# Nanobody substitutions against a cyclin C-terminal domain

The target is a cyclin C-terminal domain-containing protein from Mesangiospermae, and the sequence below may be only one domain of it.

Target sequence: MENSILEKLGWTLTVPTAYHFLVRFIKAAVADKELENMVFYLAELGLMQYAMLQYCPSMFAASSVYAAKCALKNTPLWNETLKNYTGFCECQLIECARQLESFHSEAA

Starting nanobody (VHH), numbered sequentially along the chain: QVQLQESGGGLVQAGGSLRLSCAASRSIDNALALNWYRQPPGMQRELVATIAHQGNTIYADSVKGRFTISRDRARNTVYLQMNSLKPEDTGVYYCNALYLDKDEYDVDDYWGQGTQVTVSS

Structure prediction before any mutation:
């Protein structure tokens, strides 16, 4: 994917690329406004954190959707449509999502 | 198409301050994110500060505590207040805005032409 680009650029290209994936994955999740707002909120908190540079933009975006669904108890948390659209299974998103939840808890 | 025009750059002594402005030709109320980047001499462009739609701010570690991003929605303008400037802050500063397109399936990415900031020792 774009891992080598992330290593060279840090966050400079990650912010625009993250928003491109976020928008697409929000649509794939068929998000209502509440879920959409939570996804953007968690992603914005994550973009404040240097540790998030270890994730490629698509994994970061998918994890933001997953973390938002967890926070809102929006079930199913991760279905076959999201797995196919994003290319990630739930298991691949758990650690990034856990970190996003941690940032959210600290911001509250 | 959105036009972004930066101003406020210049030459300043180390320890000094500058305030950059970025006037947008389109309402910034709907922007997903409003960003300041900089390109130091001979280096790649790097993110300096972000103000997201909901008002959360993001700063590069090298500028935390010294720079403040803000916006004035009535004037469609984004600001970067730069205090305690250092020679390593020298570079071209770019305004960048991300908008959701009309169909909400894509992001429109707009850049200004840049303003030079030079910090002398």
């Amino acid at each position: 994917m774009e891992n080598s680009i992330l290593e060279k650029l840090g966050w400079t290209l990650t912010v625009p690329t993250a928003y491109h994936f976020l928008v697409r994955f929000i649509k794939a999740a068929v998000a209502d406004k509440e879920l959409e707002n939570m996804v953007f909120y968690l992603a914005e908190l994550g973009l404040m954190q240097y540790a998030m540079l270890q994730y490629c933009p698509s994994m970061f975006a998918a994890s933001s959707v997953y973390a938002a669904k967890c926070a809102l108890k929006n079930t199913p948390l991760w279905n076959e449509t999201l797995k196919n659209y994003t290319g990630f299974c739930e298991c691949q998103l758990i650690e990034c999502a856990r970190q996003l939840e941690s940032f959210h808890s600290e911001a509250a | 198409q959105v036009q972004l025009q930066e101003s406020g750059g210049g030459l300043v002594q180390a320890g000094g301050s500058l305030r950059l402005s970025c006037a947008a030709s389109r309402s910034i109320d709907n922007a997903l994110a409003l960003n300041w980047y900089r390109q130091p001499p001979g280096m790649q462009r790097e993110l300096v500060a972000t103000i997201a739609h909901q008002g959360n701010t993001i700063y590069a570690d090298s500028v935390k505590g010294r720079f403040t991003i803000s916006r004035d929605r009535a004037r469609n303008t984004v600001y970067l207040q730069m205090n305690s400037l250092k020679p390593e802050d020298t570079g071209v500063y770019y305004c960048n805005a991300l908008y959701l397109d009309k169909d909400e399936y894509d992001v429109d990415d707009y850049w200004g032409q840049g303003t030079q900031v030079t910090v002398s020792s």

All structures here are computed models, and the effect of each sequence change was inferred from how a structure prediction model rated the interface, not from a measurement.

## A52R

Position 52 sits in CDR2. In the parent sequence, the binder's A52 was a small side chain resting against the target's E44. This variant replaced it with arginine, which is long and positively charged.

Predicted affinity class for A52R: severely compromised. The parent sequence stayed as it was. The model could not place R52 reliably, so there are no new contacts to read. Arginine might have been expected to pair with E44, but its bulk may not fit where alanine did.

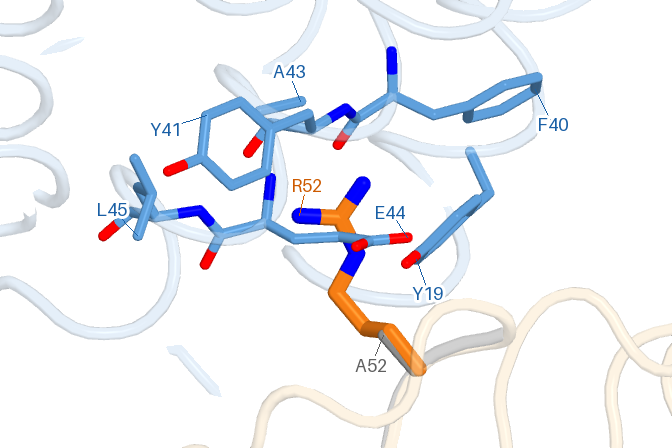
Close-up of A52R laid onto the earlier design's pose, with the old side chain in gray, the new one in orange and target residues including Y19, F40, Y41 and E44 in blue. Here and below, any dashes link polar atoms that lie close in one sampled model; the text counts only contacts that most of the models share.

## A52L + Q54F

Both substitutions are in CDR2. A52 touched the target's E44, while the side chain of Q54 hydrogen-bonded to the backbone of N37.

In the A52L + Q54F variant, the binder's predicted hold on the target was stronger, and both substitutions were carried forward. L52 reached Y19, E44 and L47. F54 gave up the N37 bond but lay against F40, Y41 and E44, with its backbone bonding to E44. A33 lost its contact with Y19. The likely gain is more apolar and aromatic contact, though the pair can't be split.

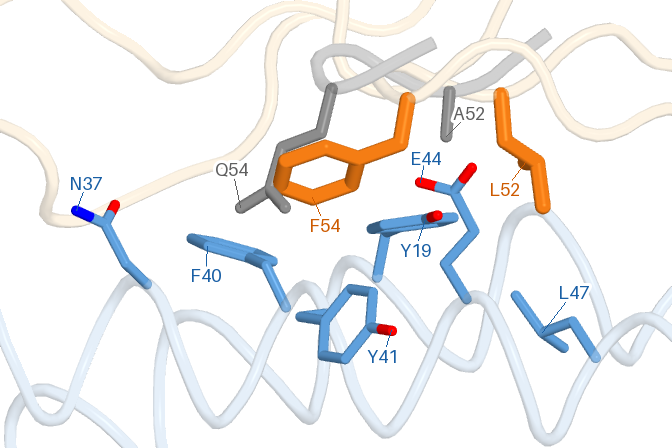
Close-up of A52L + Q54F, with target residues Y19, N37, F40, Y41, E44 and L47.

## D103Y + D106E

These two are in CDR3. In the parent sequence, D103 only grazed the target's K27, and D106 made marginal contact with H20 and V23.

Set against the parent sequence, D103Y + D106E was predicted to outperform it, so both changes were kept. The contacts don't really explain why. Y103 found no lasting partner on the target, and E106 made only slight contact with V23. The one visible gain was at a neighbor, Y105, which now also met V23.

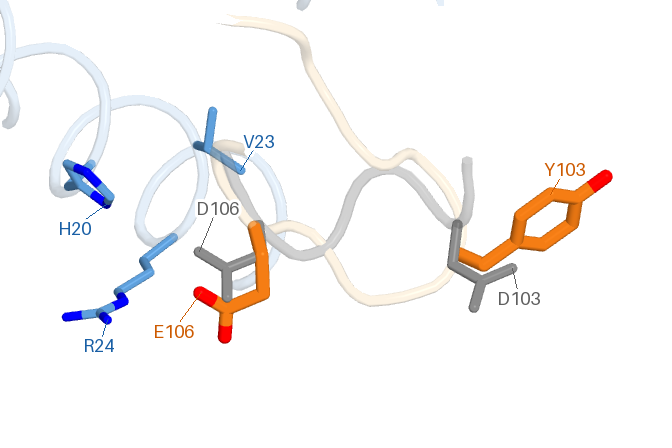
Close-up of D103Y + D106E, with target residues H20, V23 and R24.

## L32M + N56I

L32, in CDR1, nestled against the target's Y19 and F40. N56, in CDR2, was tied to E44 through both its backbone and its side chain, and also touched M48.

Binding was predicted to deteriorate versus the parent sequence, which was retained. M32 kept both of L32's contacts. I56 still touched E44 and M48, and added L45, but both hydrogen bonds were gone. An isoleucine side chain can't hydrogen-bond, which may be the cost here. L52 also lost Y19, and D61 lost a bond to Y50.

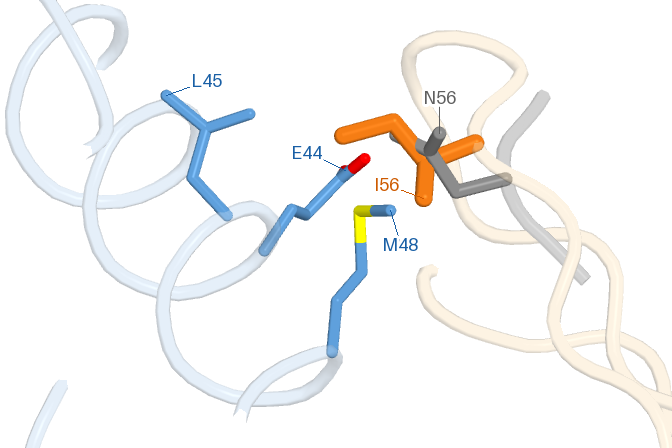
Close-up of N56I, with target residues E44, L45 and M48.

## F54G + Y105F

F54 lay against the target's F40, Y41 and E44, with a backbone bond to E44. Y105, in CDR3, touched V23, I26 and K27. This variant removed one ring entirely and stripped the hydroxyl from the other.

The target was predicted to associate less readily with the F54G + Y105F variant than with the parent sequence, so neither change was kept. F105 held all three of Y105's contacts. G54 kept only its backbone bond to E44, and H53 lost its own. The missing side chain at 54 is the more visible loss, although the two weren't tested apart.

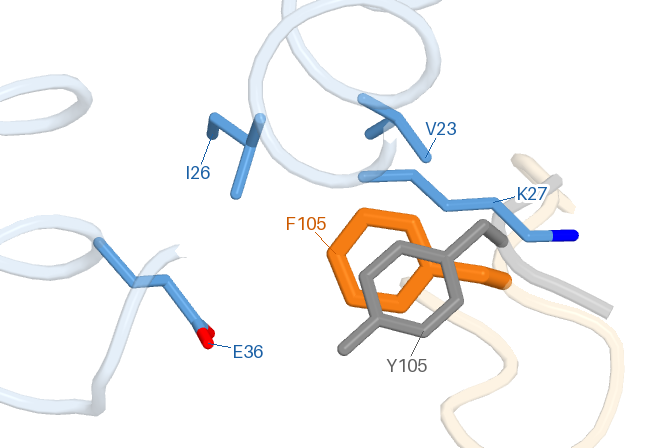
Close-up of Y105F, with target residues V23, I26, K27 and E36.

## F54Q + N56T

Here the parent sequence again had F54 against F40, Y41 and E44, and N56 bonded to E44 and touching M48. Both were exchanged for smaller polar residues.

Predicted affinity class for F54Q + N56T: badly compromised, and the parent sequence was unchanged. Q54 touched only E44, losing F40 and Y41. T56 touched only M48, with neither bond to E44, and H53's backbone bond to E44 vanished too. Glutamine has no aromatic ring to offer F40 and Y41, which probably contributed.

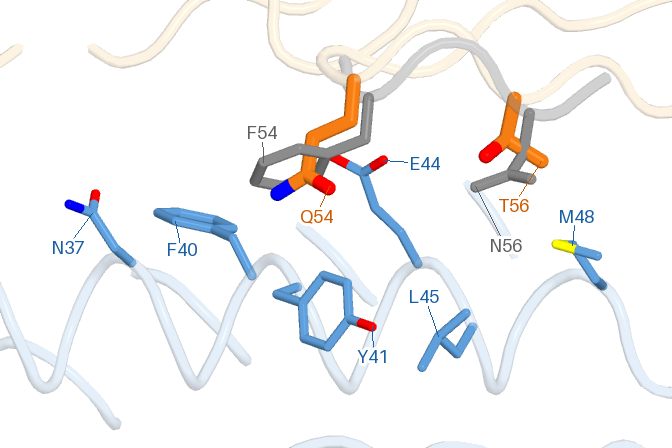
Close-up of F54Q + N56T, with target residues including F40, Y41, E44 and M48.

## L32G + F54M

This variant touched two apolar anchors: L32, against the target's Y19 and F40, and F54, against F40, Y41 and E44.

In the L32G + F54M variant, the binder's predicted hold on the target was much weaker, and the parent sequence stood. G32 was left with a backbone hydrogen bond to Y19. M54 kept F40, E44 and the backbone bond but lost Y41, and D61 lost its bond to Y50. Glycine has no side chain to fill L32's space, a plausible reason for much of the drop.

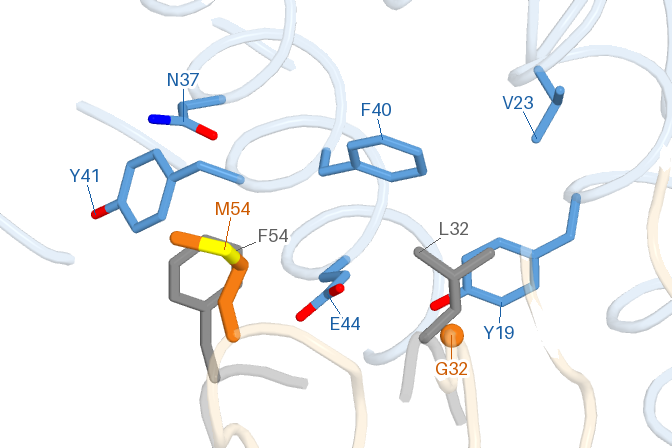
Close-up of L32G + F54M, with target residues including Y19, F40, Y41 and E44.

## Y105R + V107F

Both positions are in CDR3. Y105 touched the target's V23, I26 and K27, and V107 touched Y19, H20 and V23.

Set against the parent sequence, Y105R + V107F was predicted to underperform it by a wide margin and was dropped. The model gave no trustworthy placement for either new side chain. Arginine carries the same positive charge as the nearby K27, which may have hurt, but the larger ring at 107 could be equally to blame.

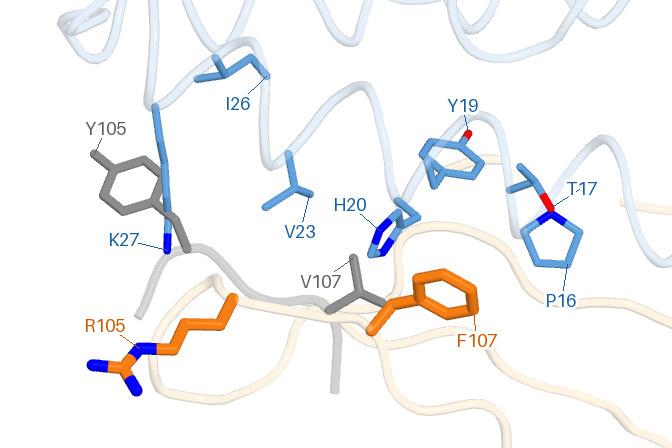
Close-up of Y105R + V107F, with target residues including Y19, H20, V23 and K27.

## N56S + Y59M

N56 held E44 through its backbone and side chain and touched M48. Y59, also in CDR2, made only glancing contact with the target's W11.

Binding was predicted to deteriorate versus the parent sequence, which carried on unchanged. S56 reproduced every contact of N56, while M59 had no stable partner. E104 gained a salt bridge with K27 but also sat near the like-charged E36. Meanwhile L47 lost W11 and Y105 lost V23, so reduced apolar contact may outweigh the new salt bridge.

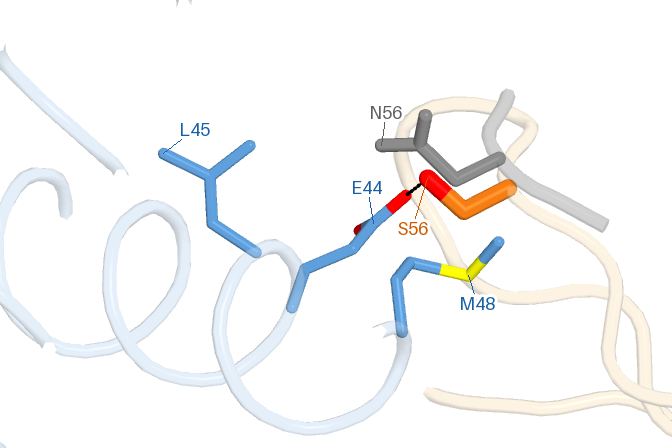
Close-up of N56S, with target residues E44, L45 and M48.

## L52K + N56W

L52 rested against the target's Y19, E44 and L47, and N56 was bonded to E44. The variant put a positive charge at one position and a large aromatic ring at the other.

The target was predicted to associate far less readily with L52K + N56W than with the parent sequence, which was kept. Neither new residue could be placed with confidence. A charged lysine is a poor replacement for leucine beside apolar L47, and A52R, tested alone, had failed similarly. Tryptophan's size may have added to the problem.

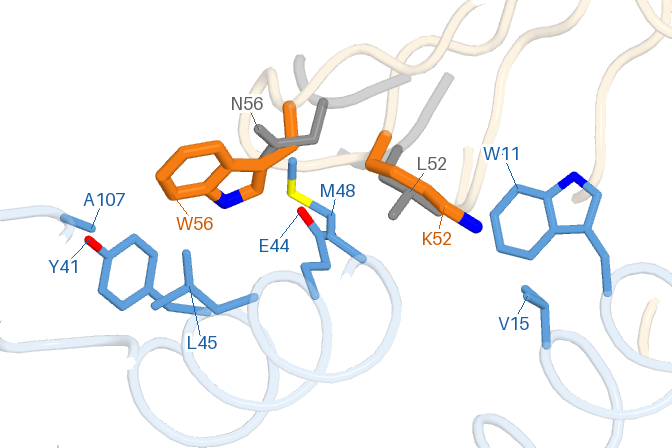
Close-up of L52K + N56W, with target residues including W11, E44, L45 and M48.

## L52V + Y105Q

L52 touched the target's Y19, E44 and L47; Y105 touched V23, I26 and K27. Valine is a shorter apolar side chain, and glutamine is polar with no ring.

Predicted affinity class for L52V + Y105Q: heavily compromised, leaving the parent sequence in place. The modelled position of both residues was too uncertain to interpret. Losing the ring at 105 is one plausible cause, but the shorter side chain at 52 can't be ruled out.

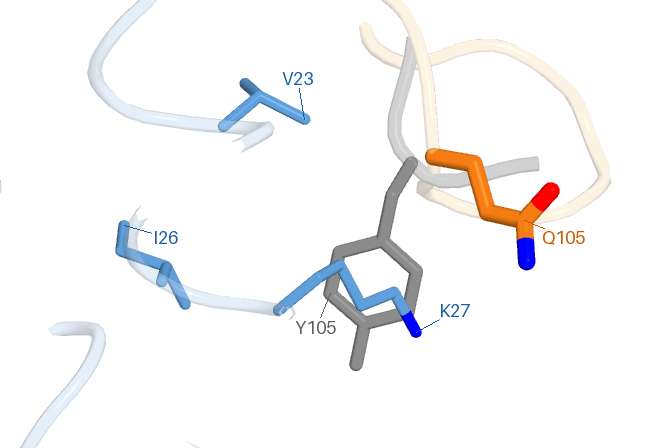
Close-up of Y105Q, with target residues V23, I26 and K27.

## L100Y

This was a single substitution in CDR3. L100 touched only the target's V23.

In the L100Y variant, the binder's predicted hold on the target was far stronger, and Y100 joined the parent sequence. Y100 kept V23, added F40 and E36, and hydrogen-bonded to E36. T50 also gained W11, while L52 lost Y19, I58 lost L47 and D61 lost its bond to Y50. Tyrosine can offer both a ring and a polar hydroxyl, which suits a site where apolar residues sit beside an acid.

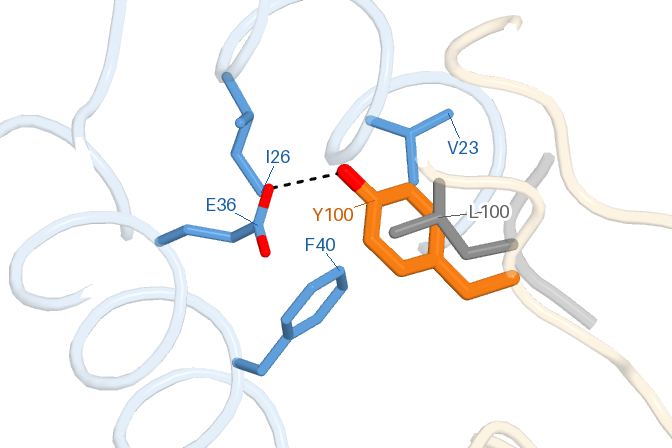
Close-up of L100Y, with target residues V23, I26, E36 and F40.

## I58N

I58, in CDR2, touched the target's W11 and M48. Asparagine is similar in size but polar.

Set against the parent sequence, I58N was predicted to match it, and I58 was retained. N58 kept M48 and exchanged W11 for I5 and L6. The swapped contacts seem roughly to balance, suggesting that this position doesn't depend on a greasy side chain.

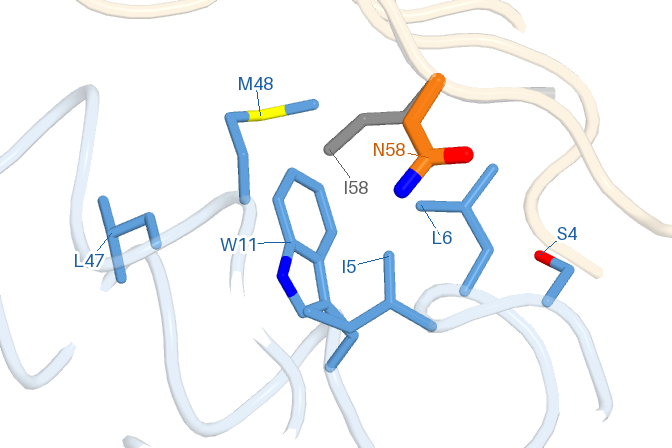
Close-up of I58N, with target residues including I5, L6, W11 and M48.

## F54Q + I58L

F54 lay against the target's F40, Y41 and E44, and I58 against W11 and M48.

Binding was predicted to deteriorate versus the parent sequence, so neither substitution was adopted. Q54 kept Y41, E44 and the backbone bond but lost F40. L58 made the same contacts as I58. T50 lost W11, and N56 lost its backbone bond to E44. The missing aromatic contact with F40 is a reasonable suspect.

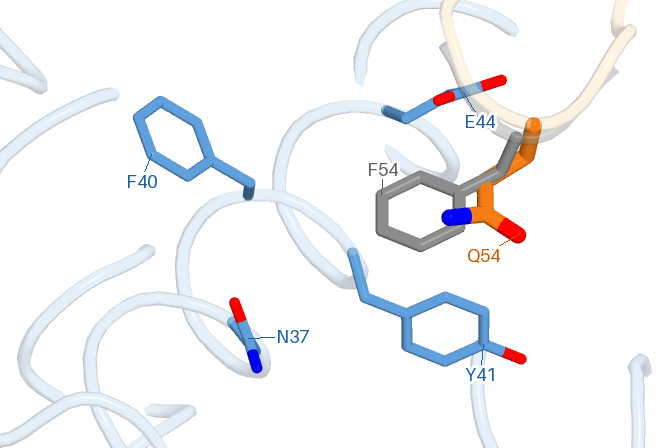
Close-up of F54Q, with target residues N37, F40, Y41 and E44.

## Y100I + V107Y

Y100 touched the target's V23, E36 and F40 and hydrogen-bonded to E36. V107 touched Y19, H20 and V23.

The target was predicted to associate far less readily with Y100I + V107Y than with the parent sequence, which was left alone. I100 kept only V23. Y107 touched P16 and H20 but lost Y19 and V23, while Y105 gained V23. Isoleucine can't replace tyrosine's hydrogen bond to E36, though the change at 107 may matter as much.

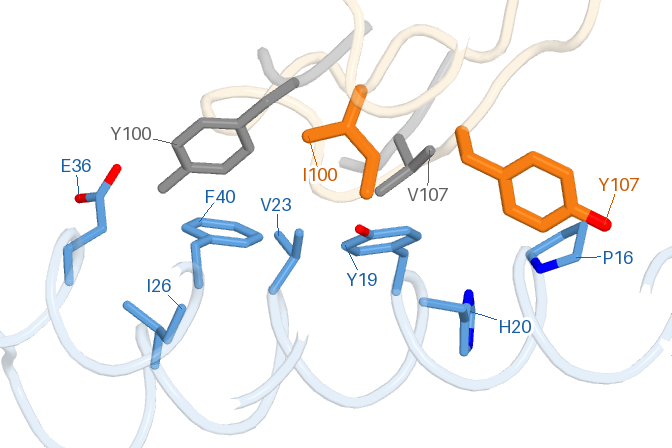
Close-up of Y100I + V107Y, with target residues including Y19, H20, V23, E36 and F40.

## N56H + I58A

N56 bonded to E44 through backbone and side chain and touched M48. I58 touched W11 and M48.

Predicted affinity class for N56H + I58A: improved, and both changes entered the parent sequence. H56 preserved all of N56's contacts and added L45. A58 touched only L6, but T50 also reached L6, and D61 gained S4 and a backbone bond to E7. Histidine is larger than asparagine yet still polar, which may explain part of the gain.

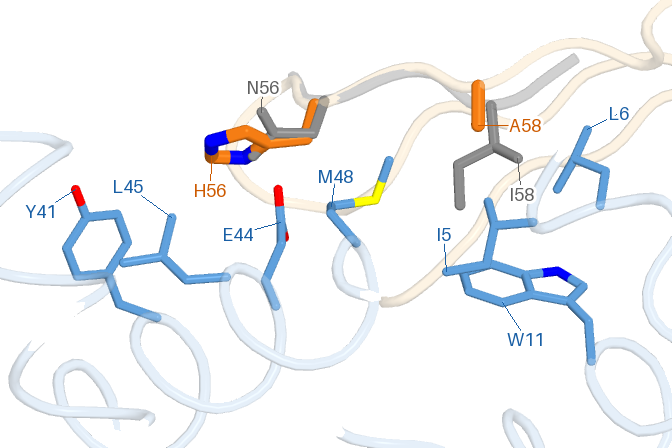
Close-up of N56H + I58A, with target residues including L6, W11, E44, L45 and M48.

## Y59E + Y100E

Y59 now made a backbone hydrogen bond to the target's S4. Y100 touched V23, E36 and F40, with a bond to E36. Both became glutamate.

In the Y59E + Y100E variant, the binder's predicted hold on the target was much weaker, and the parent sequence stayed. E59 had no steady partner. E100 kept V23 and F40 but faced E36 with the same negative charge, a likely penalty. D61 lost its contacts with E7, and V107 lost V23.

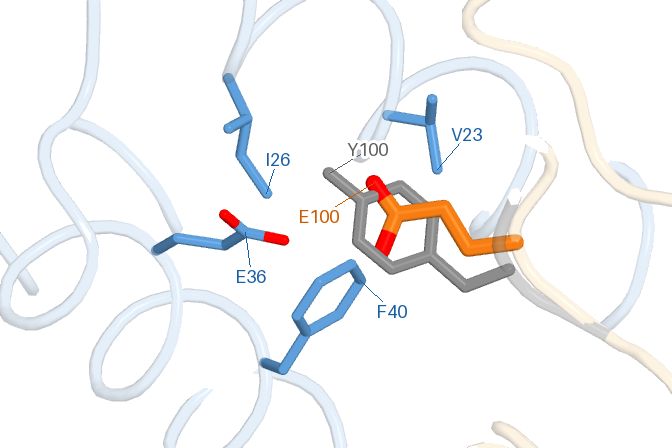
Close-up of Y100E, with target residues V23, I26, E36 and F40.

## L52N + H56I

L52 now rested against E44 alone. H56 was bonded to E44 and touched L45 and M48.

Set against the parent sequence, L52N + H56I was predicted to fall far short, and it was not kept. N52 gained a hydrogen bond to E44, but I56 touched only M48. The whole binder shifted, so some contacts changed hands: L47 and T50 lost L6, while A33 and L98 gained Y19. Isoleucine's inability to hydrogen-bond to E44 may be part of the cost.

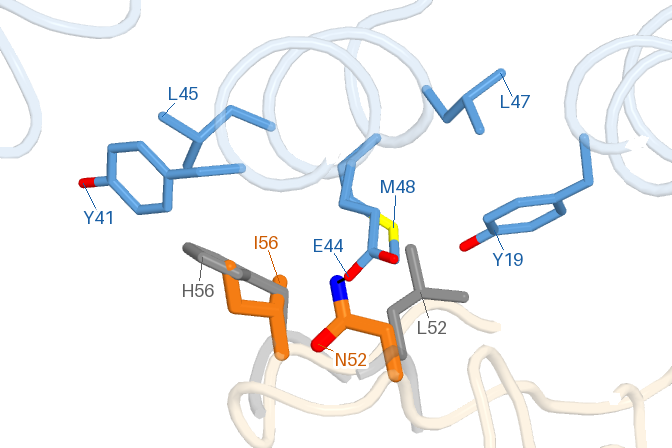
Close-up of L52N + H56I, with target residues including Y19, E44, L45 and M48.

## L52G + A58Y

L52 touched the target's E44, and A58 touched L6. This variant removed one side chain and enlarged the other.

Binding was predicted to deteriorate versus the parent sequence, which was retained. G52 barely met E44 and M48. Y58 touched and hydrogen-bonded to W11, but the pose shifted: L47 and T50 lost L6, and D61 lost S4. The larger side chain at 58 may have forced that move, though the change at 52 is also a candidate.

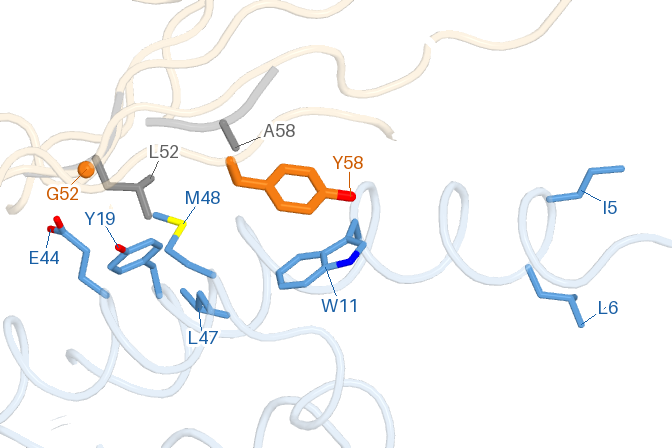
Close-up of L52G + A58Y, with target residues including L6, W11, E44 and M48.

## The best design

The best predicted design carries A52L, Q54F, N56H, I58A, L100Y, D103Y and D106E, and is expected to bind far better than the starting nanobody.

Final nanobody: QVQLQESGGGLVQAGGSLRLSCAASRSIDNALALNWYRQPPGMQRELVATILHFGHTAYADSVKGRFTISRDRARNTVYLQMNSLKPEDTGVYYCNALYYDKYEYEVDDYWGQGTQVTVSS

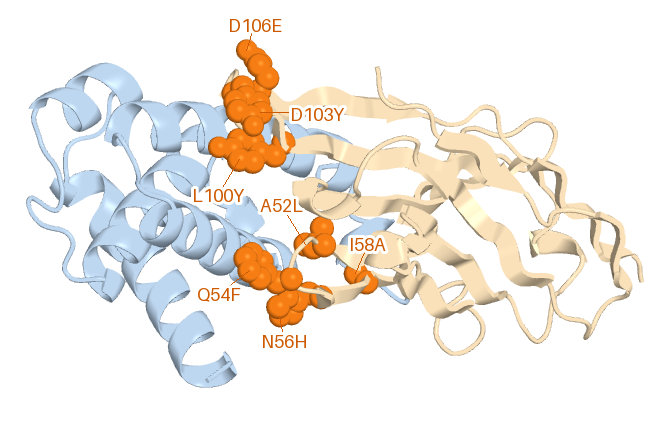
The whole final complex, with the target in pale blue, the binder in pale orange and the side chains that differ from the start as orange spheres.

## What this target wants from a binder

The clearest lesson is at binder position 100. The predictions favor tyrosine, which meets the target's V23 and F40 and bonds to E36. Leucine was far weaker in a direct comparison. Isoleucine and glutamate also did badly, though always with a second change.

At 54, they favor phenylalanine against F40, Y41 and E44. Glycine, methionine and glutamine all fared worse, again in pairs. At 56, a polar side chain that can bond to E44 looks best, with histidine in the top design. Isoleucine lost those bonds both times, but serine kept them in a variant that still fared worse, so the bonds alone aren't enough.

Position 52 favors leucine. Arginine failed there by itself, and lysine, valine, asparagine and glycine all appeared in weaker pairs. Leucine at 32, tyrosine at 105 and valine at 107 are best left alone on present evidence, since no variant changing them did better. Position 58 is more forgiving: isoleucine and asparagine were equivalent, and alanine arrived with an improvement.

An acid at 106 can pair with the target's R24, as E106 does in the final model. Overall, the predictions favor apolar and aromatic side chains over Y19, V23 and F40, with polar groups reaching E36 and E44. They advise against positive charge at 52, and more tentatively against positive charge at 105 near K27 or negative charge at 100 near E36.